The target is a Staphylococcus phage protein, or possibly one domain of it: MNCQTESVVRLCVRYAEQLSVFEEFTVLDILGDISVDQISDSTLYYICEKFYLLVLQNNVMGVKIIENNMETVCEVKYKKMF

The starting binder is a nanobody: QVQLVESGGGLVQAGASLRLSCAASGSLDSDSVRSAGWYRQAPGKQRELVAAIFWSENTTNYADSVKGRFTISRDRAKNMVYLQMNSLKPEDTAVYYCNFLYASGGGVLFSWGQGTQVTVSS

The predicted pose of the binder on its target:
């Protein structure tokens, strides 16, 4: 993946950390809100995977996984806890 | 199609130990695995993370409620993940699910087990 894709991951993290407490979201919601579209499926999955792993590592401030019983990593639901 | 086979659940007294196992069957390439984990769901509650393991780095993360009592581990050669559960409490009662996150067919996918019941009596 190129440097621009890593920049999108960082933007998703920053955006999620600034959400209102108790807001629930997916990575697709964030990408829509920051107007990132027209990306390949492989780039989308990379962004979703990296975000998921950052949350698992406790590297996204105030964000928890609340649902991941879906088929793909892009369907994981998160919640801003603080 | 990756299938997961869970084992090791049961009914135990408070203070006892259990060991859960989860085996990925089929032709899963261990190099495609990103993470594995254990989740649990008690009646009337949402499914919550118990423990996760990062497949290549062997680093782990635990829910606060289980730190110091539960240990996740994996066997990369066999595509297995385990949960050692010590000092069990009644509040640990739940259905426990394992998952694997892996790359396949241009996507990054979860497989989930069917769940194994753990019941801890006081």
């Amino acid at each position: 993946m190129n440097c621009q894709t890593e920049s999108v991951v960082r933007l998703c993290v920053r955006y999620a950390e600034q959400l209102s407490v108790f807001e629930e979201f997916t990575v697709l919601d964030i990408l829509g809100d920051i107007s990132v579209d027209q990306i390949s499926d492989s780039t989308l999955y990379y962004i979703c995977e990296k975000f998921y792993l950052l949350v698992l590592q406790n590297n996204v401030m105030g964000v928890k996984i609340i649902e991941n019983n879906m088929e793909t990593v892009c369907e994981v639901k998160y919640k801003k806890m603080f | 199609q990756v299938q997961l086979v869970e084992s090791g659940g049961g009914l135990v007294q408070a203070g006892a130990s259990l060991r859960l196992s989860c085996a990925a069957s089929g032709s899963l390439d261990s190099d495609s695995v990103r993470s594995a984990g254990w989740y649990r769901q008690a009646p009337g509650k949402q499914r919550e993370l118990v423990a996760a393991i990062f497949w290549s780095e062997n680093t782990t993360n635990y829910a606060d409620s289980v730190k110091g009592r539960f240990t996740i581990s994996r066997d990369r050669a066999k595509n297995m993940v385990y949960l050692q559960m010590n000092s069990l409490k009644p509040e640990d009662t739940a259905v426990y699910y394992c998952n694997f996150l892996y790359a396949s067919g241009g996507g990054v996918l979860f497989s989930w087990g069917q769940g194994t019941q753990v019941t801890v009596s006081s």

The site is mostly helix and loop. The nanobody's CDR1 reaches target Glu49, its CDR2 covers target Leu53, Leu56 and Gln57, and its CDR3 lies against target Tyr45, Tyr52 and the stretch from Glu71 to Val73. Residues are numbered sequentially along each chain, not by an antibody scheme.

All structures and outcomes here are computed predictions, untested by experiment. Each round mutates the best design so far, called the parent, and is judged against it.

Round 1 makes R34S in CDR1, where Arg34 forms a salt bridge with target Glu49. Predicted affinity is about the same, and the parent stays. Ser34 hydrogen-bonds to Glu49 and touches target Leu53, which may make up for the lost salt bridge.

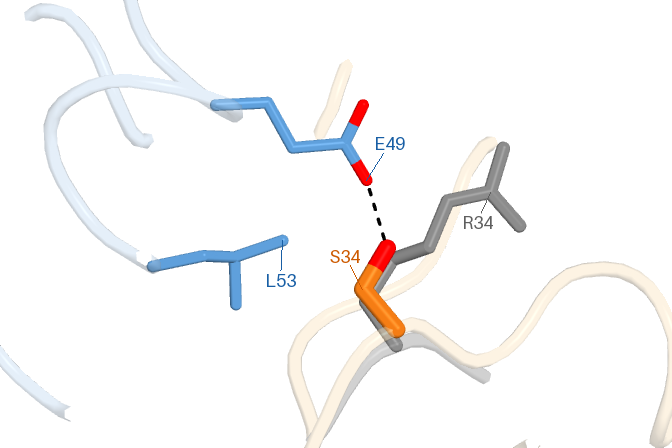
R34S, with the old side chain in gray, the new one in orange, and target Glu49 and Leu53 in blue. Only one of the repeated predictions is pictured each time, with dashes for its possible hydrogen bonds; the discussion ignores those that don't recur across predictions.

Round 2 pairs N58D in CDR2 with G106R in CDR3. The binder's Asn58 has no stable target contact, and Gly106 only grazes target Tyr45. The pair is predicted to improve binding and is carried forward. Contacts at both positions are much as before, so they do not explain the gain, and neither mutation can be credited alone.

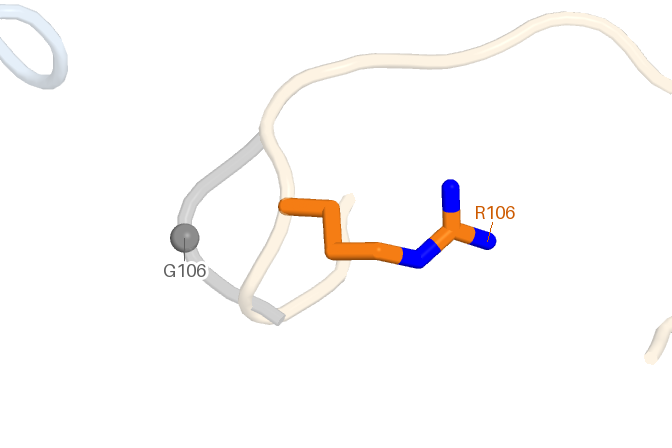
G106R, with the old binder laid onto the new pose and no target residue near enough to draw.

Round 3 combines R34N, at the salt bridge to target Glu49, with G107N, at a CDR3 glycine that brushes target Tyr45. Predicted affinity is much lower. Asn34 hydrogen-bonds to Glu49, Asn107 still hardly reaches Tyr45, and binder Val108 gains contact with Glu49. Since serine was tolerated at 34, losing the salt bridge seems an incomplete explanation.

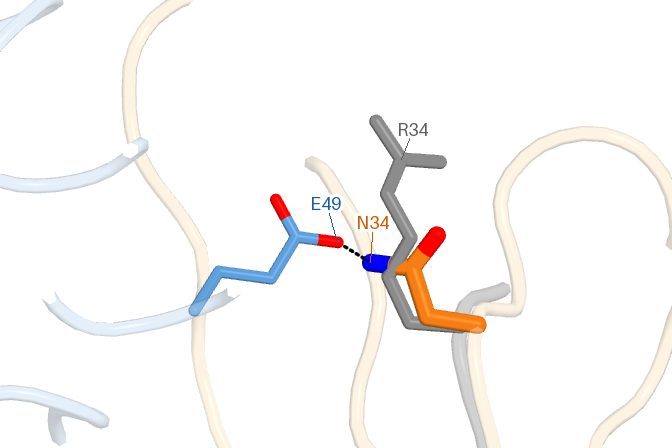
R34N beside target Glu49.

In round 4, E57R reverses the charge of the binder's Glu57, a CDR2 residue in marginal contact with target Gln57. This is predicted to impair binding severely. Arg57 makes the same faint contact, leaving the loss unexplained.

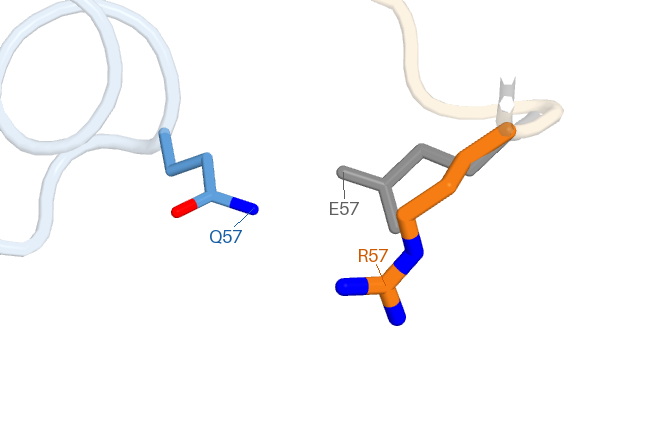
E57R beside target Gln57.

Round 5 introduces S35P and A52Y. Binder Ser35 skims target Tyr52, Leu53 and Leu56, while binder Ala52 rests on that same Leu56. Predicted affinity falls sharply. Pro35 packs against Leu53 and the new tyrosine hydrogen-bonds to the Leu56 backbone, but Leu56 loses binder Phe54 and Asn61 as packing partners while gaining binder Leu49. The tyrosine may crowd its neighbors, or the proline may distort CDR1.

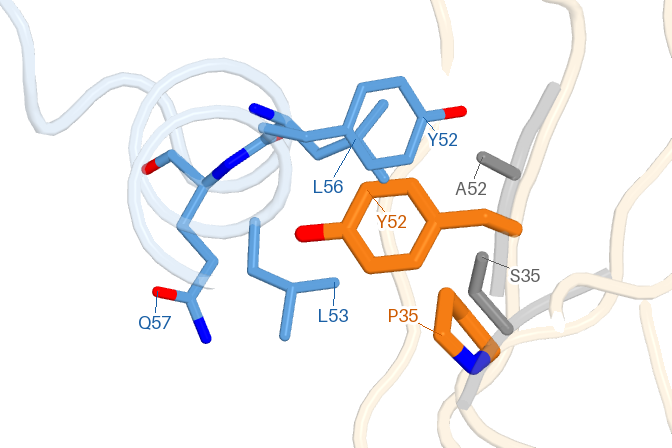
A52Y and S35P with target Tyr52, Leu53, Leu56 and Gln57.

Round 6 tries G107K at the glycine that brushes target Tyr45. Predicted affinity is higher, and this design becomes the parent. Lys107 now lies against Tyr45, probably because its long hydrocarbon stem can cover aromatic surface that glycine cannot reach.

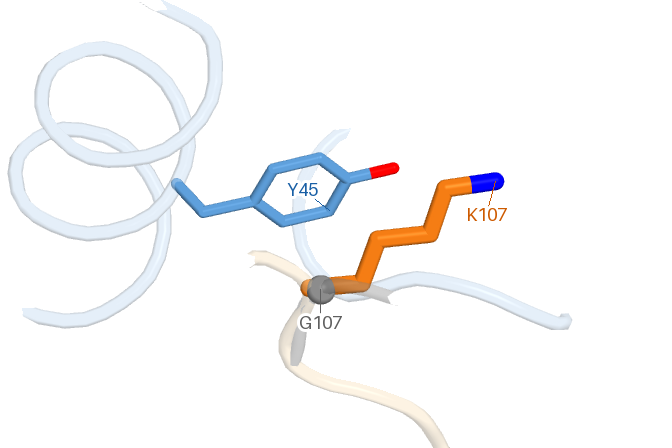
G107K beside target Tyr45.

Round 7 makes R34Y, replacing the arginine paired with target Glu49. The mutation is predicted to diminish binding greatly. The variant cannot be placed reliably on the target, so its contacts are unknown. A rigid ring may fit poorly where flexible arginine and small serine both do.

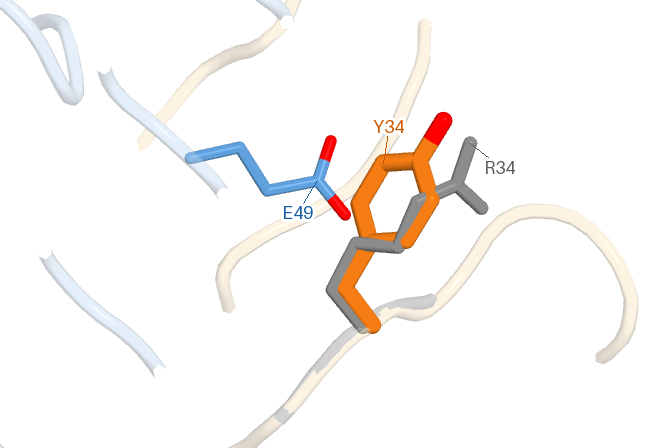
R34Y near target Glu49, with the variant laid onto the parent's pose.

Round 8 brings K107Y and L109F into CDR3, where Lys107 contacts target Tyr45 and Leu109 contacts target Thr72. Predicted affinity is lower. Both rings keep those partners, and Tyr107 adds a hydrogen bond to target Asp41. However, binder Phe110 stops packing against target Glu71, and binder Trp112 moves its hydrogen bond from the backbone of target Met70 to that of Asn68. The added bulk may shift the loop.

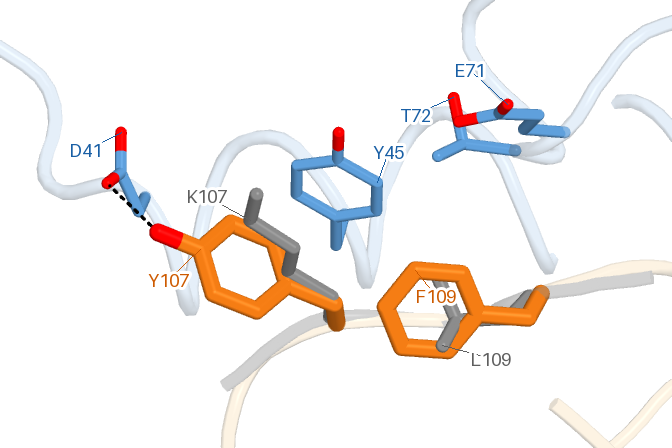
K107Y and L109F with target Asp41, Tyr45, Glu71 and Thr72.

Round 9 combines F54H and F110I. Phe54 covers target Leu53, Leu56 and Gln57, while Phe110 sits among target Tyr52, Glu71, Thr72, Val73 and Val76. The result is far lower predicted affinity. His54 scarcely meets the target, and Ile110 retains a backbone hydrogen bond to Glu71 but packs against only Tyr52 and Val73. Lost hydrophobic contact at either position could be responsible.

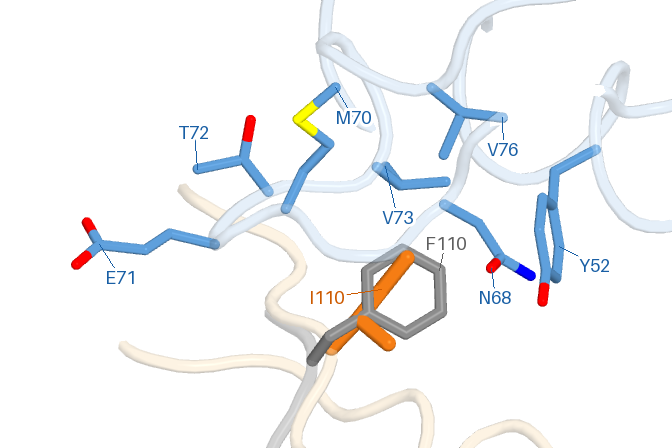
F110I with target Tyr52, Glu71, Thr72, Val73 and Val76 among the residues drawn.

Round 10 tests V108A. Binder Val108 touches target Tyr45 and Val73, and its backbone hydrogen-bonds to that of Val73. The change is predicted to impair binding. Ala108 preserves the Val73 interactions but no longer reaches Tyr45, suggesting that valine's methyl groups provide useful packing.

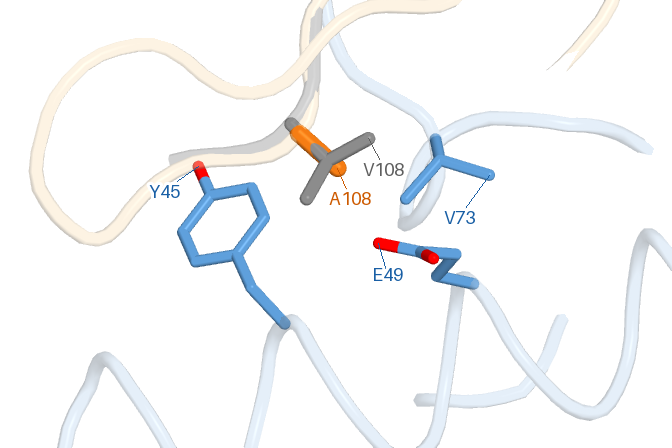
V108A with target Tyr45, Glu49 and Val73.

Round 11 joins R34N to N61F. Arg34 pairs with target Glu49, while binder Asn61 leans on target Leu56 and hydrogen-bonds to its backbone and to target Asn58. Predicted affinity drops steeply. No dependable pose emerges, so the loss cannot be traced to particular contacts or to either mutation.

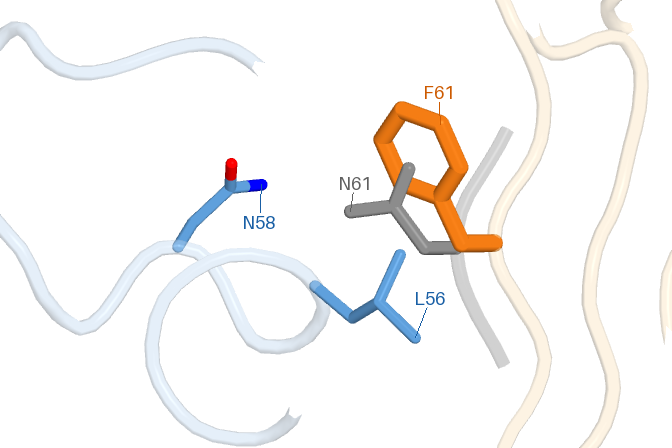
N61F with target Leu56 and Asn58.

In round 12, V108P replaces the valine that touches target Tyr45 and pairs with the backbone of target Val73. Predicted affinity is lower. Pro108 contacts target Tyr45, Glu49 and Val73, but the backbone hydrogen bond is gone, and binder Leu101 and Leu109 lose their packing against target Val73 and Thr72, respectively. Proline has no amide hydrogen to donate, a likely cause.

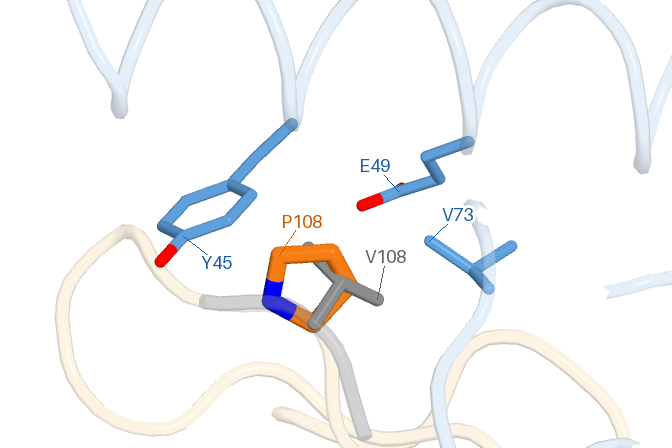
V108P with target Tyr45, Glu49 and Val73.

Round 13 makes N61I, at the asparagine that hydrogen-bonds to target Leu56 and Asn58. Predicted binding is essentially unchanged, so the parent is kept. Ile61 packs against target Leu56 and Gln57, and some contacts elsewhere rearrange. Nonpolar contact may offset the missing hydrogen bonds.

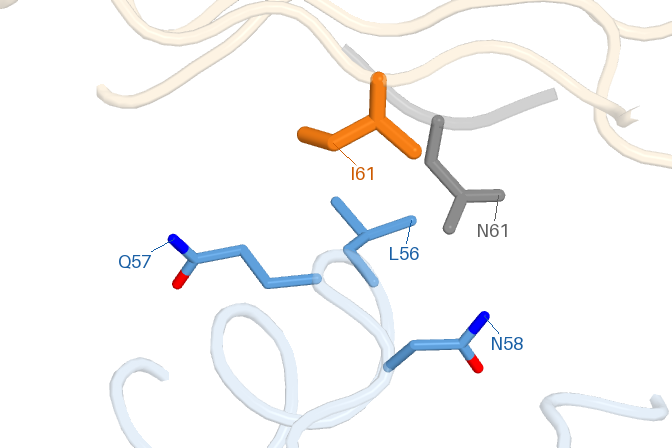
N61I with target Leu56, Gln57 and Asn58.

Round 14 changes the same hydrogen-bonding asparagine with N61D. A large loss of binding is predicted. Asp61 still touches target Leu56 but forms neither hydrogen bond. Unlike isoleucine, it probably pays a price for holding a charge beside a leucine and a backbone carbonyl.

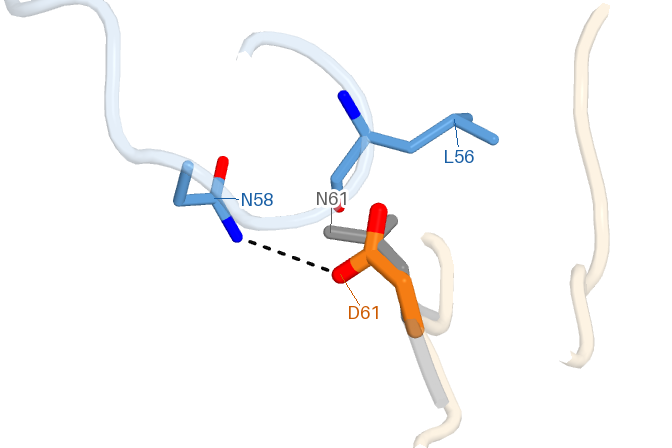
N61D with target Leu56 and Asn58.

Round 15 adds hydroxyl groups through A52S and F54Y. Binder Ala52 contacts target Leu56, and Phe54 spans target Leu53, Leu56 and Gln57. Together they are predicted to diminish binding strongly. Ser52 only grazes Leu56, and Tyr54 retains just Leu53. This largely nonpolar patch may disfavor polar groups, though the two effects cannot be separated.

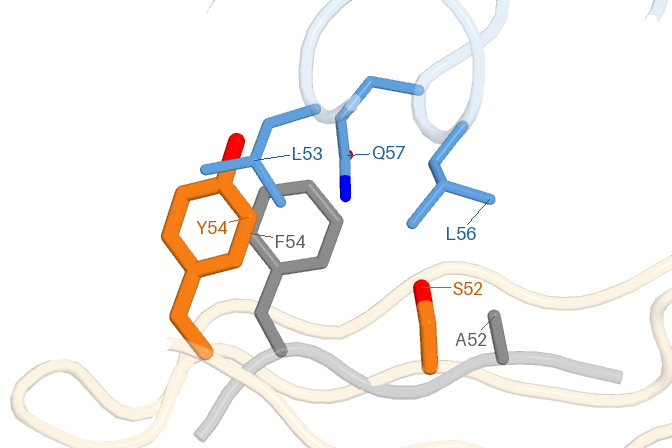
F54Y and A52S with target Leu53, Leu56 and Gln57.

Round 16 tries F110W, at the ring lying between target Tyr52 and residues Glu71, Thr72, Val73 and Val76. Predicted affinity is far lower. The modelled placement is too uncertain to give contacts, but tryptophan may simply be too large for this space.

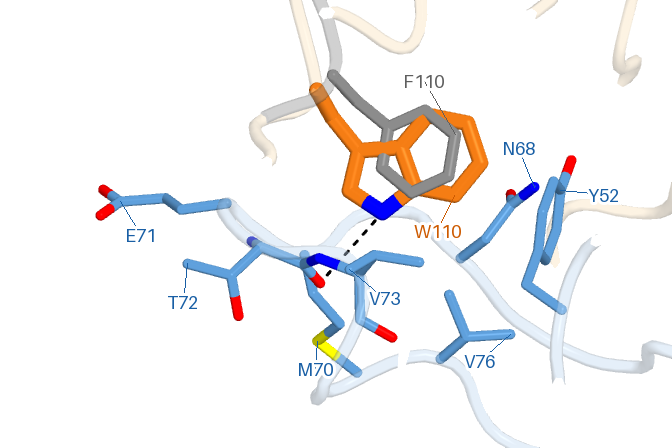
F110W with target residues including Tyr52, Glu71, Thr72, Val73 and Val76.

Round 17 makes F54I, at the phenylalanine over target Leu53, Leu56 and Gln57. The mutation is predicted to boost binding and joins the parent. Ile54 keeps the same partners, while binder Tyr39 and Trp112 stop packing against target Asn68. A compact, branched side chain may fit the helix better, although the contacts alone do not show why.

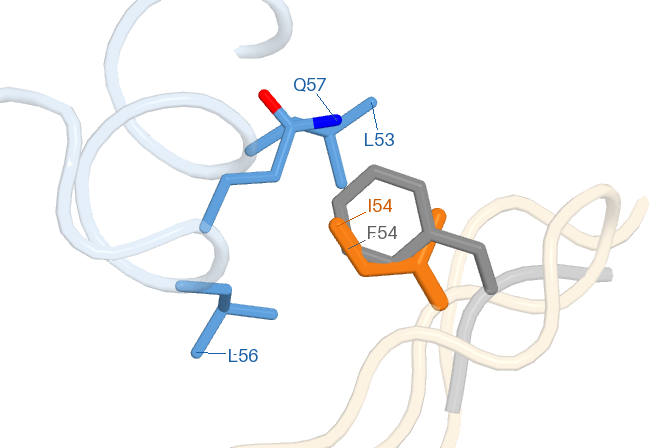
F54I with target Leu53, Leu56 and Gln57.

Round 18 couples R34L with A52P, changing the partners of target Glu49 and Leu56, respectively. Predicted affinity is much lower. Both new residues touch those partners, but the salt bridge is absent, binder Ile54 leaves target Leu53, and binder Asn61 loses its hold on Leu56. Proline may distort CDR2, and leucine offers nothing to the charge on Glu49.

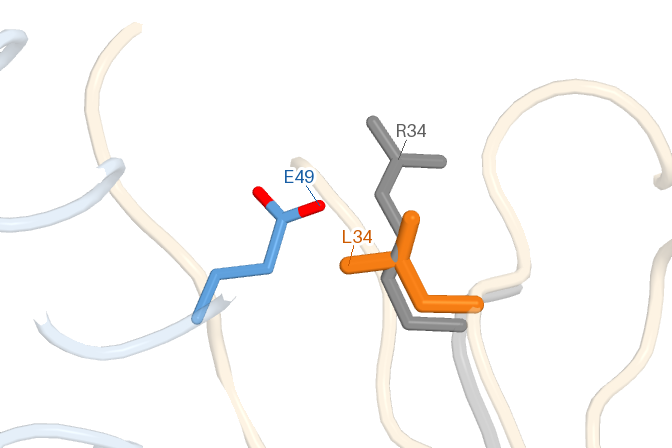
R34L beside target Glu49.

Round 19 tests D29N in CDR1, where Asp29 has no lasting contact with the target. Predicted affinity hardly moves, and the parent stands. Binder Tyr39 and Trp112 regain contact with target Asn68, but Asn29 itself finds no steady partner, which probably explains the lack of effect.

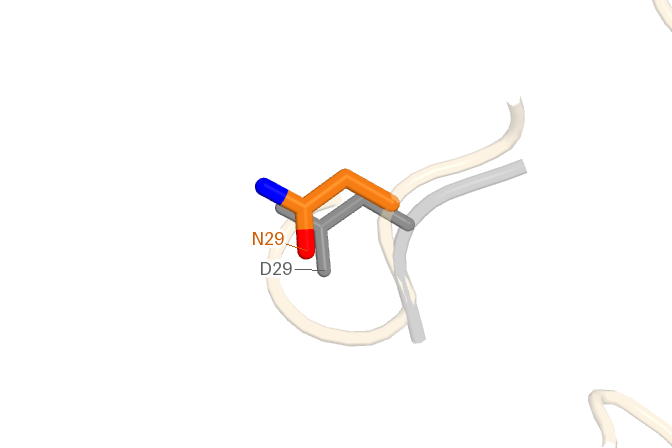
D29N, with no target residue close enough to draw.

The best design overall comes from round 17 and carries N58D, G106R, G107K and F54I: QVQLVESGGGLVQAGASLRLSCAASGSLDSDSVRSAGWYRQAPGKQRELVAAIIWSEDTTNYADSVKGRFTISRDRAKNMVYLQMNSLKPEDTAVYYCNFLYASGRKVLFSWGQGTQVTVSS

Its predicted affinity is far higher than that of the starting nanobody, and its interface is modelled with confidence. In this complex, binder Arg106 forms a salt bridge with target Asp41 and touches target Ser42, contacts not evident when it was introduced. The nanobody's framework residues Tyr39 and Trp112 rest against target Met70.

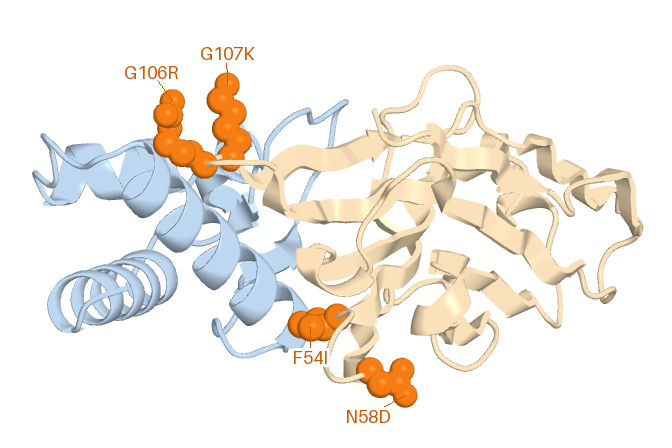
The whole final complex, with the target in pale blue, the binder in pale orange and the side chains that differ from the start as orange spheres.

Against this target, the predictions favor a CDR3 whose backbone hydrogen-bonds to target Val73 and Glu71 through binder positions 108 and 110, with closely fitting hydrophobic side chains. Valine is preferred to alanine or proline at 108, and phenylalanine to tryptophan at 110. Nearby, they favor lysine at 107 against target Tyr45. Arginine at 106 suits target Asp41, though it was only introduced together with N58D.

Over target Leu53 and Leu56, the predictions favor compact nonpolar residues: isoleucine at binder position 54 and probably alanine at 52, which was never changed alone. Binder position 61 accepts asparagine or isoleucine, and position 34 accepts arginine or serine as a partner for target Glu49. The other changes to avoid in the binder are aspartate at 61, tyrosine at 34 and arginine at 57.